Near the middle of this site, on a helix of the target, sits a histidine: aromatic, polar and able to form hydrogen bonds. Around it lie greasy side chains, and one helical turn away along its edge is a lysine. The target is a toxin of the RelE/ParE family from Aequorivita, the toxin half of a type II toxin-antitoxin system. The binder is a nanobody. Everything reported here is computed: the structures are predicted, and each verdict rests on a prediction model's own judgment of the interface, not on a laboratory measurement.

Target sequence: MDFNLEFSREADIEFNTIDCFFCAIGVGARFHKDFHLQMMRIQSNPFQFQVRYGDIRIVHLKDFKYSIHYNVVNETITVLRILNQHQSY

Starting nanobody sequence: QVQLQESGGGLVQAGSSLRLACAATGSISSIYVMGWYRQAPGKQRGMVAIITSSGDADYADSVKGRFTISRDNAKNTVYLQMNSLKPEDTATYYCHAQLGPGARAFAEENQYWGQGTQVTVSS

Folding the sequences together gives this model.
Amino acid sequence: MDFNLEFSREADIEFNTIDCFFCAIGVGARFHKDFHLQMMRIQSNPFQFQVRYGDIRIVHLKDFKYSIHYNVVNETITVLRILNQHQSY
Amino acid sequence: QVQLQESGGGLVQAGSSLRLACAATGSISSIYVMGWYRQAPGKQRGMVAIITSSGDADYADSVKGRFTISRDNAKNTVYLQMNSLKPEDTATYYCHAQLGPGARAFAEENQYWGQGTQVTVSS
Repeated sequence: MDFNLEFSREADIEFNTIDCFFCAIGVGARFHKDFHLQMMRIQSNPFQFQVRYGDIRIVHLKDFKYSIHYNVVNETITVLRILNQHQSY
Repeated sequence: QVQLQESGGGLVQAGSSLRLACAATGSISSIYVMGWYRQAPGKQRGMVAIITSSGDADYADSVKGRFTISRDNAKNTVYLQMNSLKPEDTATYYCHAQLGPGARAFAEENQYWGQGTQVTVSS
């Protein structure tokens, strides 16, 4: 099943900001690679990750503390947000 | 537009080696990630190895230590050295390229796939 992929305006800004930050500290390629792998998983089967609330699904990056928030509507995957997995004490 | 041409597949015995190559041509200046995916009959296509333009690589667990991905940026070619081949490595191997950087790199028009090359490993 072929799905179209879109980024919301918020997610586009968030991706570029995060990517720029990680490039500045020398790990940009690693971040992009991790993000790429999770996006390929989403694109191959967008329903493999459980709906968390509303129609939103969440995928965690493997090596970075960020999560991809997306939904699937009418064969379109929309990346809605890319958010820090906040660690609190 | 980017075109990907795979080569190097074939039929070999278990324990043998093969080297796959994928040459990219066309509007190639923006290629950010290249890699290899494989699909066996009745299975989903899965990542084998990827490499970024800066040389950072990653591998599926099932091939770590046996396969090595490398990239020649001058030739816009990615190689997969496959050592100690096993019958379970039998699949069609697809080259993949992603233009980048930025979030738009993930749009369909910035993803390119080769037509695939068959690797068959007999016991």

Numbering runs sequentially along each chain. The histidine is target H36. In the starting model, binder V33 (CDR1), Q98 and F106 (both CDR3) pack on it, and Q98 and framework Y37 also hydrogen-bond to it. F106 reaches further, into a pocket lined by target F7, F15, F35 and M39. The lysine is target K33, faced by CDR2 of the binder, where D56 forms a salt bridge and D58 packs alongside. Each mutant below is compared with the running best, which at first is the starting design.

### Mutant 1: F106Y

F106, in CDR3 of the binder, packed on target F7, F15, H32, F35, H36 and M39. The mutation to tyrosine keeps the aromatic ring and adds a hydroxyl. The result was a predicted loss, so F106 stayed. Y106 still packed on F7, F35, H36 and M39, added L5, and made a side-chain hydrogen bond to the backbone of H36, but it lost F15 and H32. Elsewhere, the salt bridge from binder D56 to target K33 disappeared. Probably the hydroxyl was poorly suited to a largely hydrophobic pocket, even with a hydrogen bond in return.

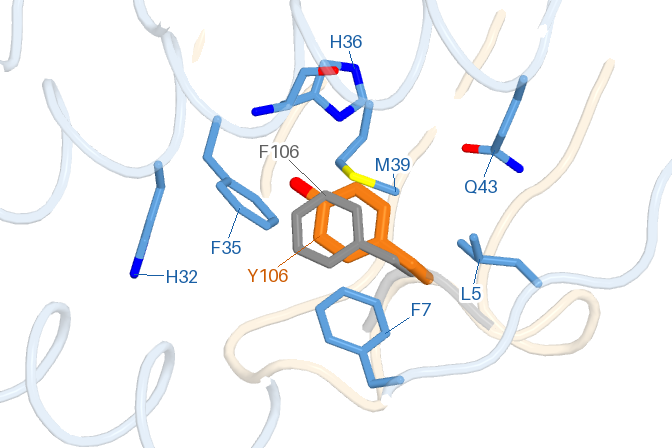
F106Y in close-up, with the old side chain in gray, the new one in orange and target residues including F7, F35, H36 and M39 in blue. Each close-up shows one of several predicted models, with close polar atoms joined by dashes; the discussion ignores those that don't recur across predictions.

### Mutant 2: H96F/G102A

Both mutations lie in CDR3. H96 made only slight contact with target H36 and M40, and G102 grazed F15 and N16. Together the changes were predicted to weaken binding, and neither was kept. F96 now packed on H36, while A102 touched the target as lightly as glycine had. On the CDR2 side, however, binder M47 no longer packed on target L37, and D56 and D58 lost their contacts with K33: a salt bridge and packing, respectively. The new aromatic contact may not have repaid those losses, though the pair cannot be separated.

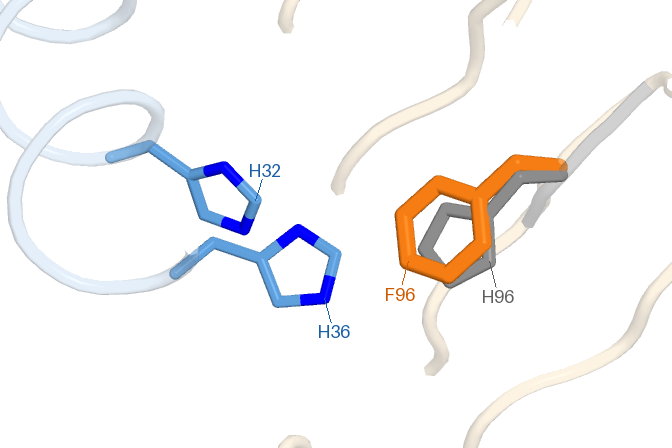
H96F in close-up, the old binder laid onto the new pose, with target H32 and H36.

### Mutant 3: A57T/E108S

A57, in CDR2, held target K33 through a backbone hydrogen bond; E108, in CDR3, had a marginal contact with N4. This mutant was predicted to be neutral, and the starting design remained the running best. T57 kept the backbone bond, and S108 lightly touched F3, N4, L5 and Q43. Binder Q111 gained a hydrogen bond to Q43, but D56 lost both its packing and its salt bridge with K33, and A103 lost a backbone hydrogen bond to N16. These gains and losses may roughly cancel.

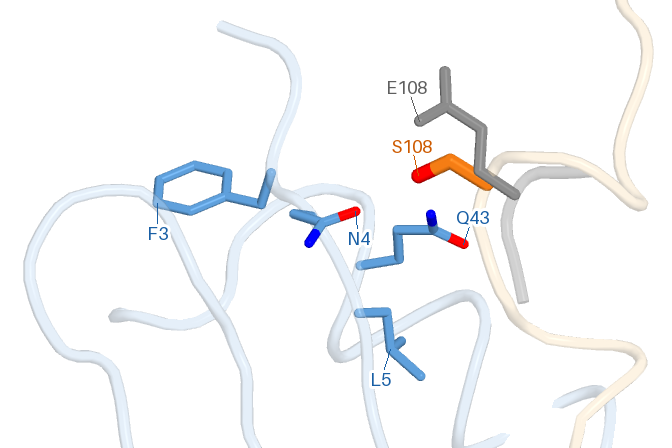
E108S in close-up, with target F3, N4, L5 and Q43.

### Mutant 4: G102V

Here G102, which only brushed target F15 and N16, was changed alone, to a branched, hydrophobic residue. Valine was predicted to be deleterious and was dropped. The model could not place V102 with confidence, so no new contact can be credited or blamed. One plausible reason is size: glycine takes up almost no room in the loop, and valine needs some.

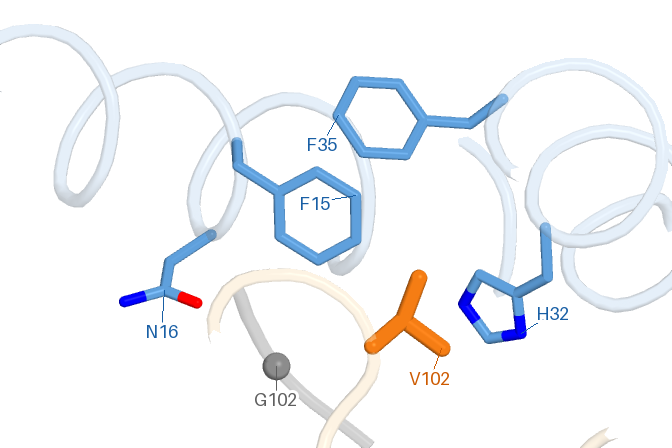
G102V in close-up, with target F15, N16, H32 and F35.

### Mutant 5: Y32Q/D58S

Y32, in CDR1, packed on target H32, and D58, in CDR2, packed on K33. Both mutations gave smaller or non-aromatic polar residues without charge. A large predicted loss followed, and the running best was unchanged. Neither Q32 nor S58 settled into a reliable position. Removing the negative charge of D58 from beside a lysine is a likely part of the cost, but this mutant does not show how much belongs to each position.

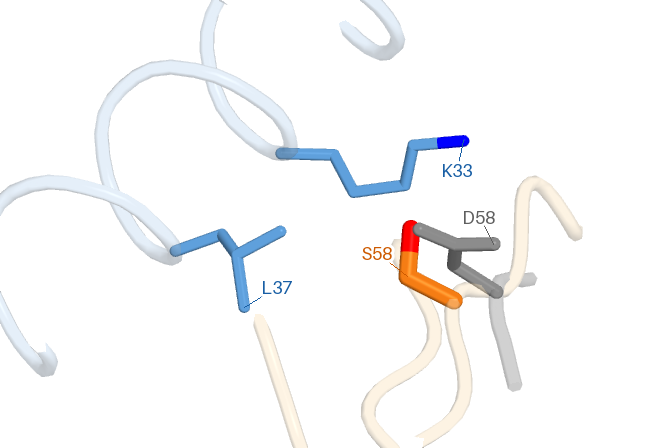
D58S in close-up, with target K33 and L37.

### Mutant 6: P101I/A103P

These mutations sit close together in CDR3. P101 had no lasting contact with the target; A103 packed on F7, D12 and F15 and made a backbone hydrogen bond to N16. The pair was predicted to strengthen binding and became the running best, so I101 and P103 were carried forward. I101 now packed on target H32, and P103 kept all three packing partners without the bond to N16. Other contacts were lost too, including the Y37 hydrogen bond to H36 and the D56 salt bridge to K33. Added hydrophobic surface at the two positions may outweigh them, but which mutation matters more is unknown.

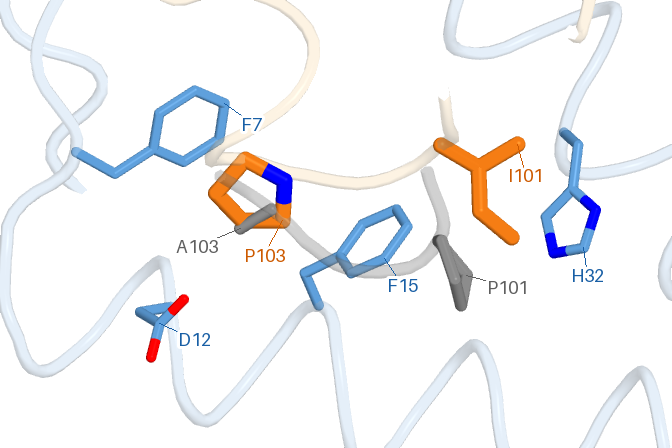
A103P and P101I in close-up, with target F7, D12, F15 and H32.

### Mutant 7: D56N/Q98F

In the new running best, D56 merely grazed target K33, while Q98 both packed on H36 and hydrogen-bonded to it. Mutating both brought a predicted loss, and both original residues were retained. F98 packed on H36 and M40 but could no longer make the hydrogen bond; N56 had only faint contact with A29 and K33. Binder D58 gained a salt bridge to K62, whereas A57 lost its backbone bond to K33. The missing bond to H36 is a reasonable suspect, not an isolated cause.

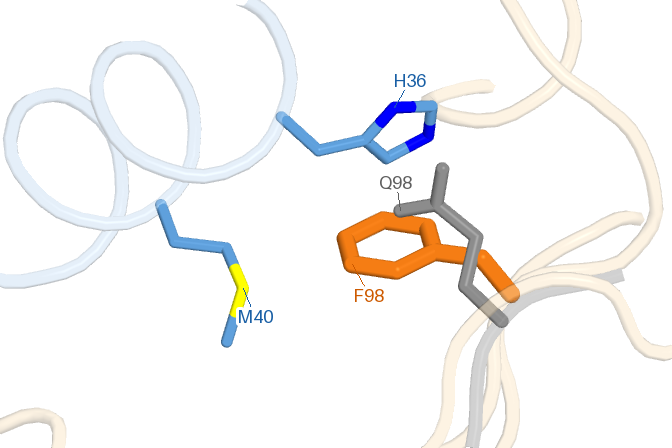
Q98F in close-up, with target H36 and M40.

### Mutant 8: I50A/F106L

I50, in CDR2, packed on target L37, and F106 on F35, H36, M39 and M40. Both mutations trim hydrophobic side chains, one to alanine and the other from an aromatic ring to leucine. The combination was predicted to be strongly deleterious and was not adopted. Neither new side chain could be positioned confidently. Lost hydrophobic bulk at two contact points would fit this result, though the shares remain unknown.

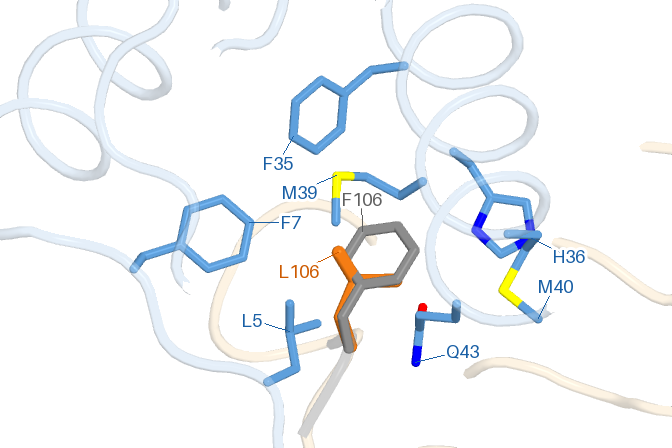
F106L in close-up, with target residues including F35, H36, M39 and M40.

### Mutant 9: G102R/F106V

G102 lightly touched target F15, and F106 again filled its place against F35, H36, M39 and M40. Arginine and valine together gave a predicted loss, leaving the running best as it was. R102 did pack on F15, but V106 had no stable contact with the target, and the backbone bond from A57 to K33 was gone. Valine is probably too small to replace the phenylalanine ring, and the arginine contact did not make up the difference.

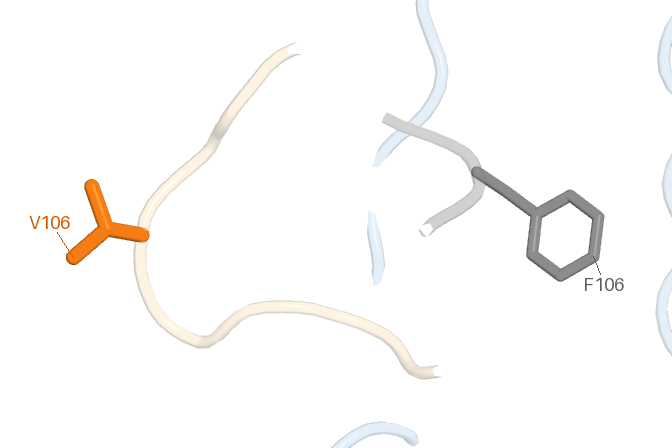
F106V in close-up, the old binder laid onto the new pose, with no target residue near enough to be drawn.

### Mutant 10: Q98F

This mutant tested Q98 on its own, with its packing on target H36 and its hydrogen bond to the same residue. Phenylalanine was again predicted to weaken binding, and glutamine was kept. F98 packed on both H36 and M40, so it gained a hydrophobic neighbor while losing the hydrogen bond. The polar link to the histidine appears to be worth more than the extra packing.

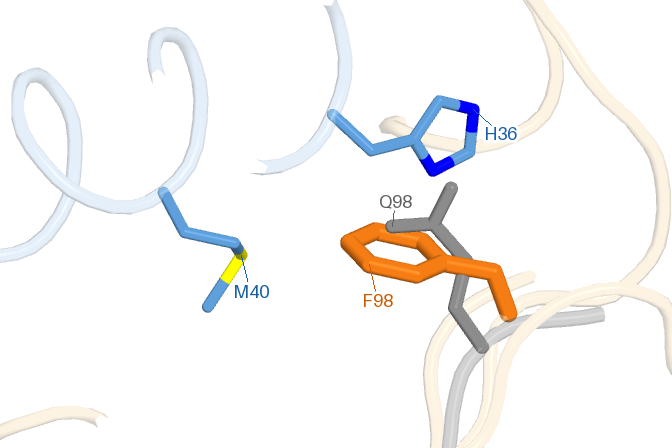
Q98F in close-up, with target H36 and M40.

### Mutant 11: D58Q

D58 packed on target K33 and L37. Glutamine is longer and still polar, but uncharged. The outcome was a predicted loss, and aspartate stayed. Q58 held on to L37 but not K33, and neighboring A57 lost its backbone hydrogen bond to that lysine. The simplest inference is that a negative charge suits this spot beside K33.

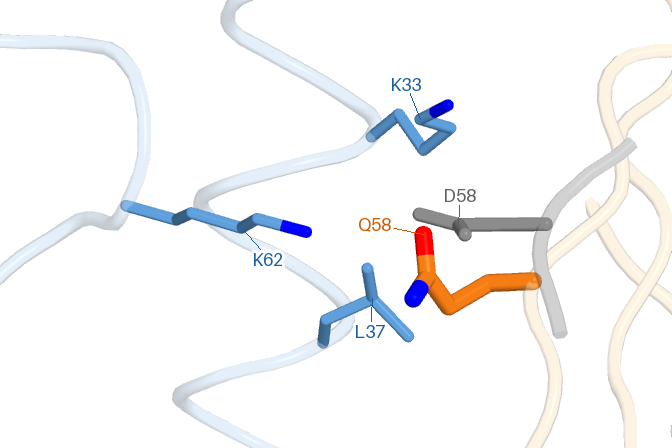
D58Q in close-up, with target K33, L37 and K62.

### Mutant 12: A57T

A57 contributed a backbone hydrogen bond to target K33, and this time its mutation to threonine came alone. It was predicted to be beneficial, so T57 joined I101 and P103 in the running best. T57 made the same backbone bond as alanine, and the contacts do not explain the gain. The earlier neutral result came with E108S and in a different background, so the two are not in direct conflict.

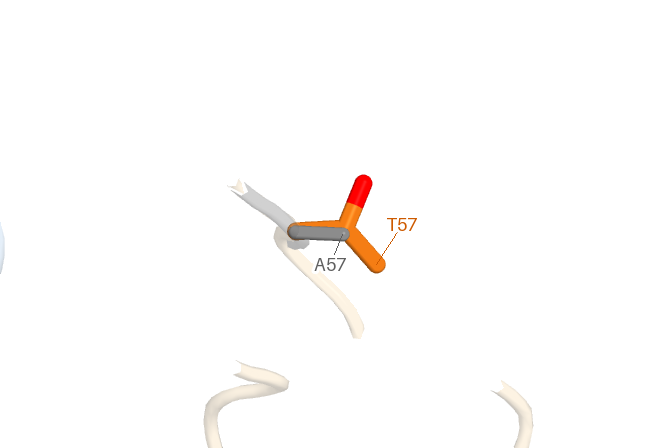
A57T in close-up, with no target residue near enough to be drawn.

### Mutant 13: Y32T/D56I

Y32 packed on target H32 and H36 and hydrogen-bonded through its side chain to the backbone of K33. D56 only skimmed A29. Exchanging them for threonine and isoleucine gave a predicted gain, and both mutations entered the running best. T32 made no firm contact, but I56 packed on A29, R30 and K33. Binder D58 now formed a salt bridge to K33, and F106 packed on Q43, while T57 lost its backbone bond to K33. The new hydrophobic contact at position 56 is a plausible source of the gain, but the mutations were not separated.

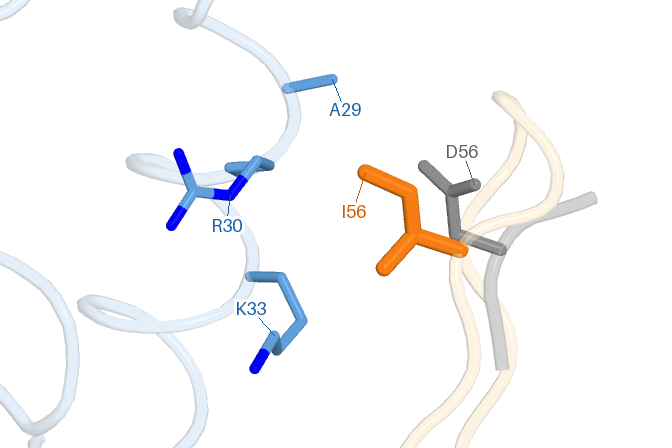
D56I in close-up, with target A29, R30 and K33.

### Mutant 14: S54G/I56D

S54, in CDR2, brushed target A29; I56 packed on A29, R30 and K33. Glycine at 54 and a return to aspartate at 56 led to a large predicted loss, and both were rejected. G54 had no lasting contact, and D56 barely met A29 and K33. The D58 salt bridge to K33 vanished, as did the packing and backbone hydrogen bond of F106 at Q43. Losing the hydrophobic side chain at 56 probably contributed.

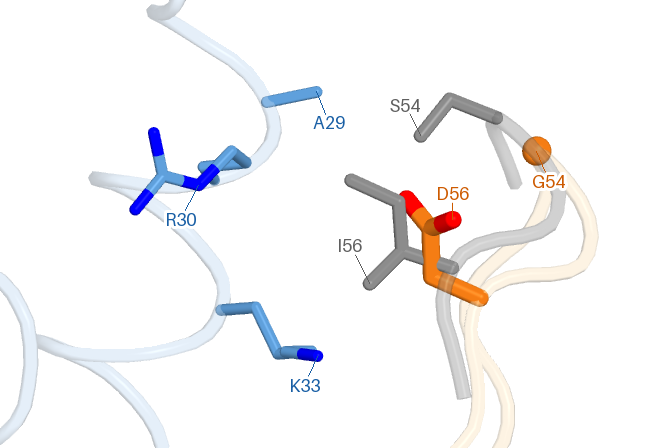
I56D and S54G in close-up, with target A29, R30 and K33.

### Mutant 15: T32Y/V33T

Both positions are in CDR1. T32 had no firm contact, while V33 packed on target H36. Restoring tyrosine at 32 and placing threonine at 33 was predicted to weaken binding greatly, so T32 and V33 remained. Y32 packed on target H32, T33 still packed on H36, and binder Q111 gained a hydrogen bond to Q43; F106 lost its packing on Q43. The contacts do not account for so large a drop.

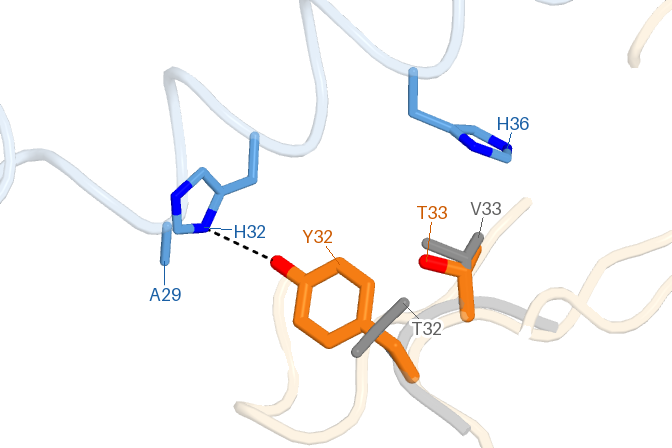
T32Y and V33T in close-up, with target A29, H32 and H36.

### Mutant 16: I56D/E108P

I56 packed on target A29, R30 and K33; E108 had no steady partner. The double mutant gave a predicted loss and was set aside. D56 kept only faint contact with the same three residues, and P108 found none. T57 regained its backbone bond to K33, but the D58 salt bridge to that lysine and the F106 contacts with Q43 were lost. Again, weaker packing at 56 is the likeliest reason.

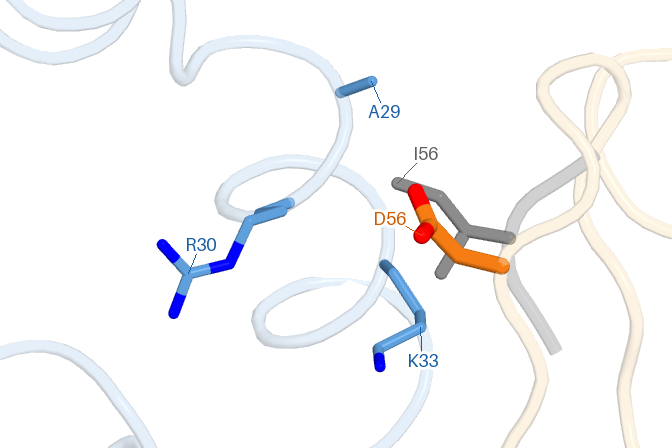
I56D in close-up, with target A29, R30 and K33.

### Mutant 17: I56D

The last mutant reversed I56 alone, putting aspartate where isoleucine packed on target A29, R30 and K33. A large predicted loss resulted, and isoleucine stayed. D56 only grazed those residues. T57 regained its backbone bond to K33 and Q44 a hydrogen bond to N45, yet D58 lost its salt bridge to K33, and both I50 and D58 lost their packing on L37. Charge near a lysine evidently did not replace hydrophobic packing here.

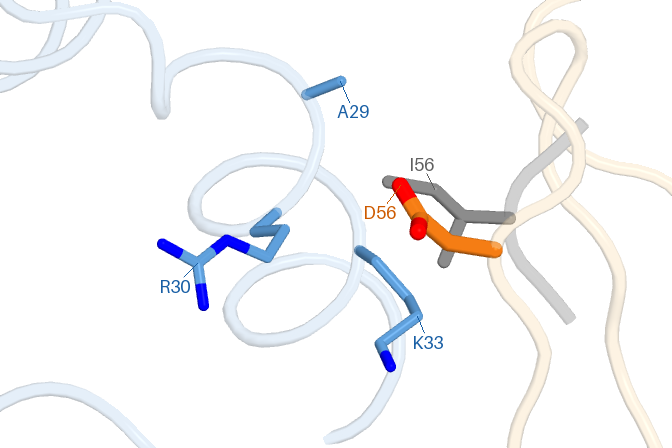
I56D in close-up, with target A29, R30 and K33.

### The overall best

The best design is the one that gained Y32T/D56I, which also carries A57T and P101I/A103P. It shows a large predicted gain over the start.

Final nanobody sequence: QVQLQESGGGLVQAGSSLRLACAATGSISSITVMGWYRQAPGKQRGMVAIITSSGITDYADSVKGRFTISRDNAKNTVYLQMNSLKPEDTATYYCHAQLGIGPRAFAEENQYWGQGTQVTVSS

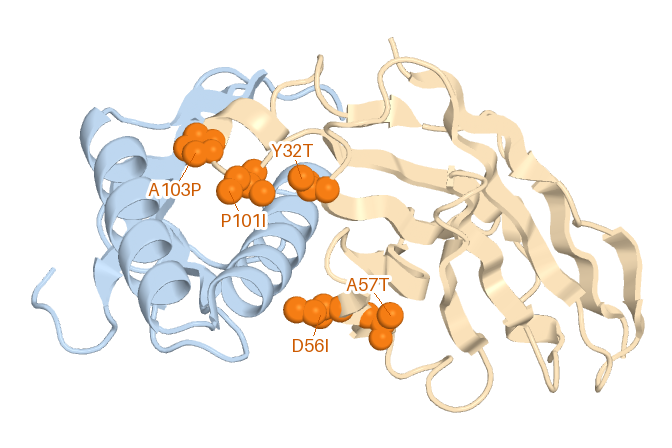
The whole final complex, with the target in pale blue, the binder in pale orange and the side chains that differ from the start as orange spheres.

### What this target wants from a binder

The predictions favor a large, purely hydrophobic aromatic residue at binder position 106, against target F35, H36 and M39. Tyrosine lost on its own; leucine and valine lost only in company, so the case against them is softer. At 98, they favor glutamine, which both packs on and hydrogen-bonds to H36; phenylalanine lost even when tested alone.

Around K33, the two CDR2 positions want different things. Position 58 favors a negative charge, while 56 favors a hydrophobic side chain lying over A29, R30 and K33. In the final background, aspartate at 56 is best avoided. Threonine at 57 is favored, for reasons the contacts do not show.

In CDR3, isoleucine at 101 and proline at 103 are favored as a pair, reaching H32 and the F7, D12 and F15 patch. Glycine at 102 is best left alone: valine failed by itself, and alanine and arginine failed alongside other mutations. I50 and V33 pack on L37 and H36 and are sensible to keep, but neither was tested alone. Threonine at 32 is also unresolved, since it arrived with I56 and was reversed only together with V33T.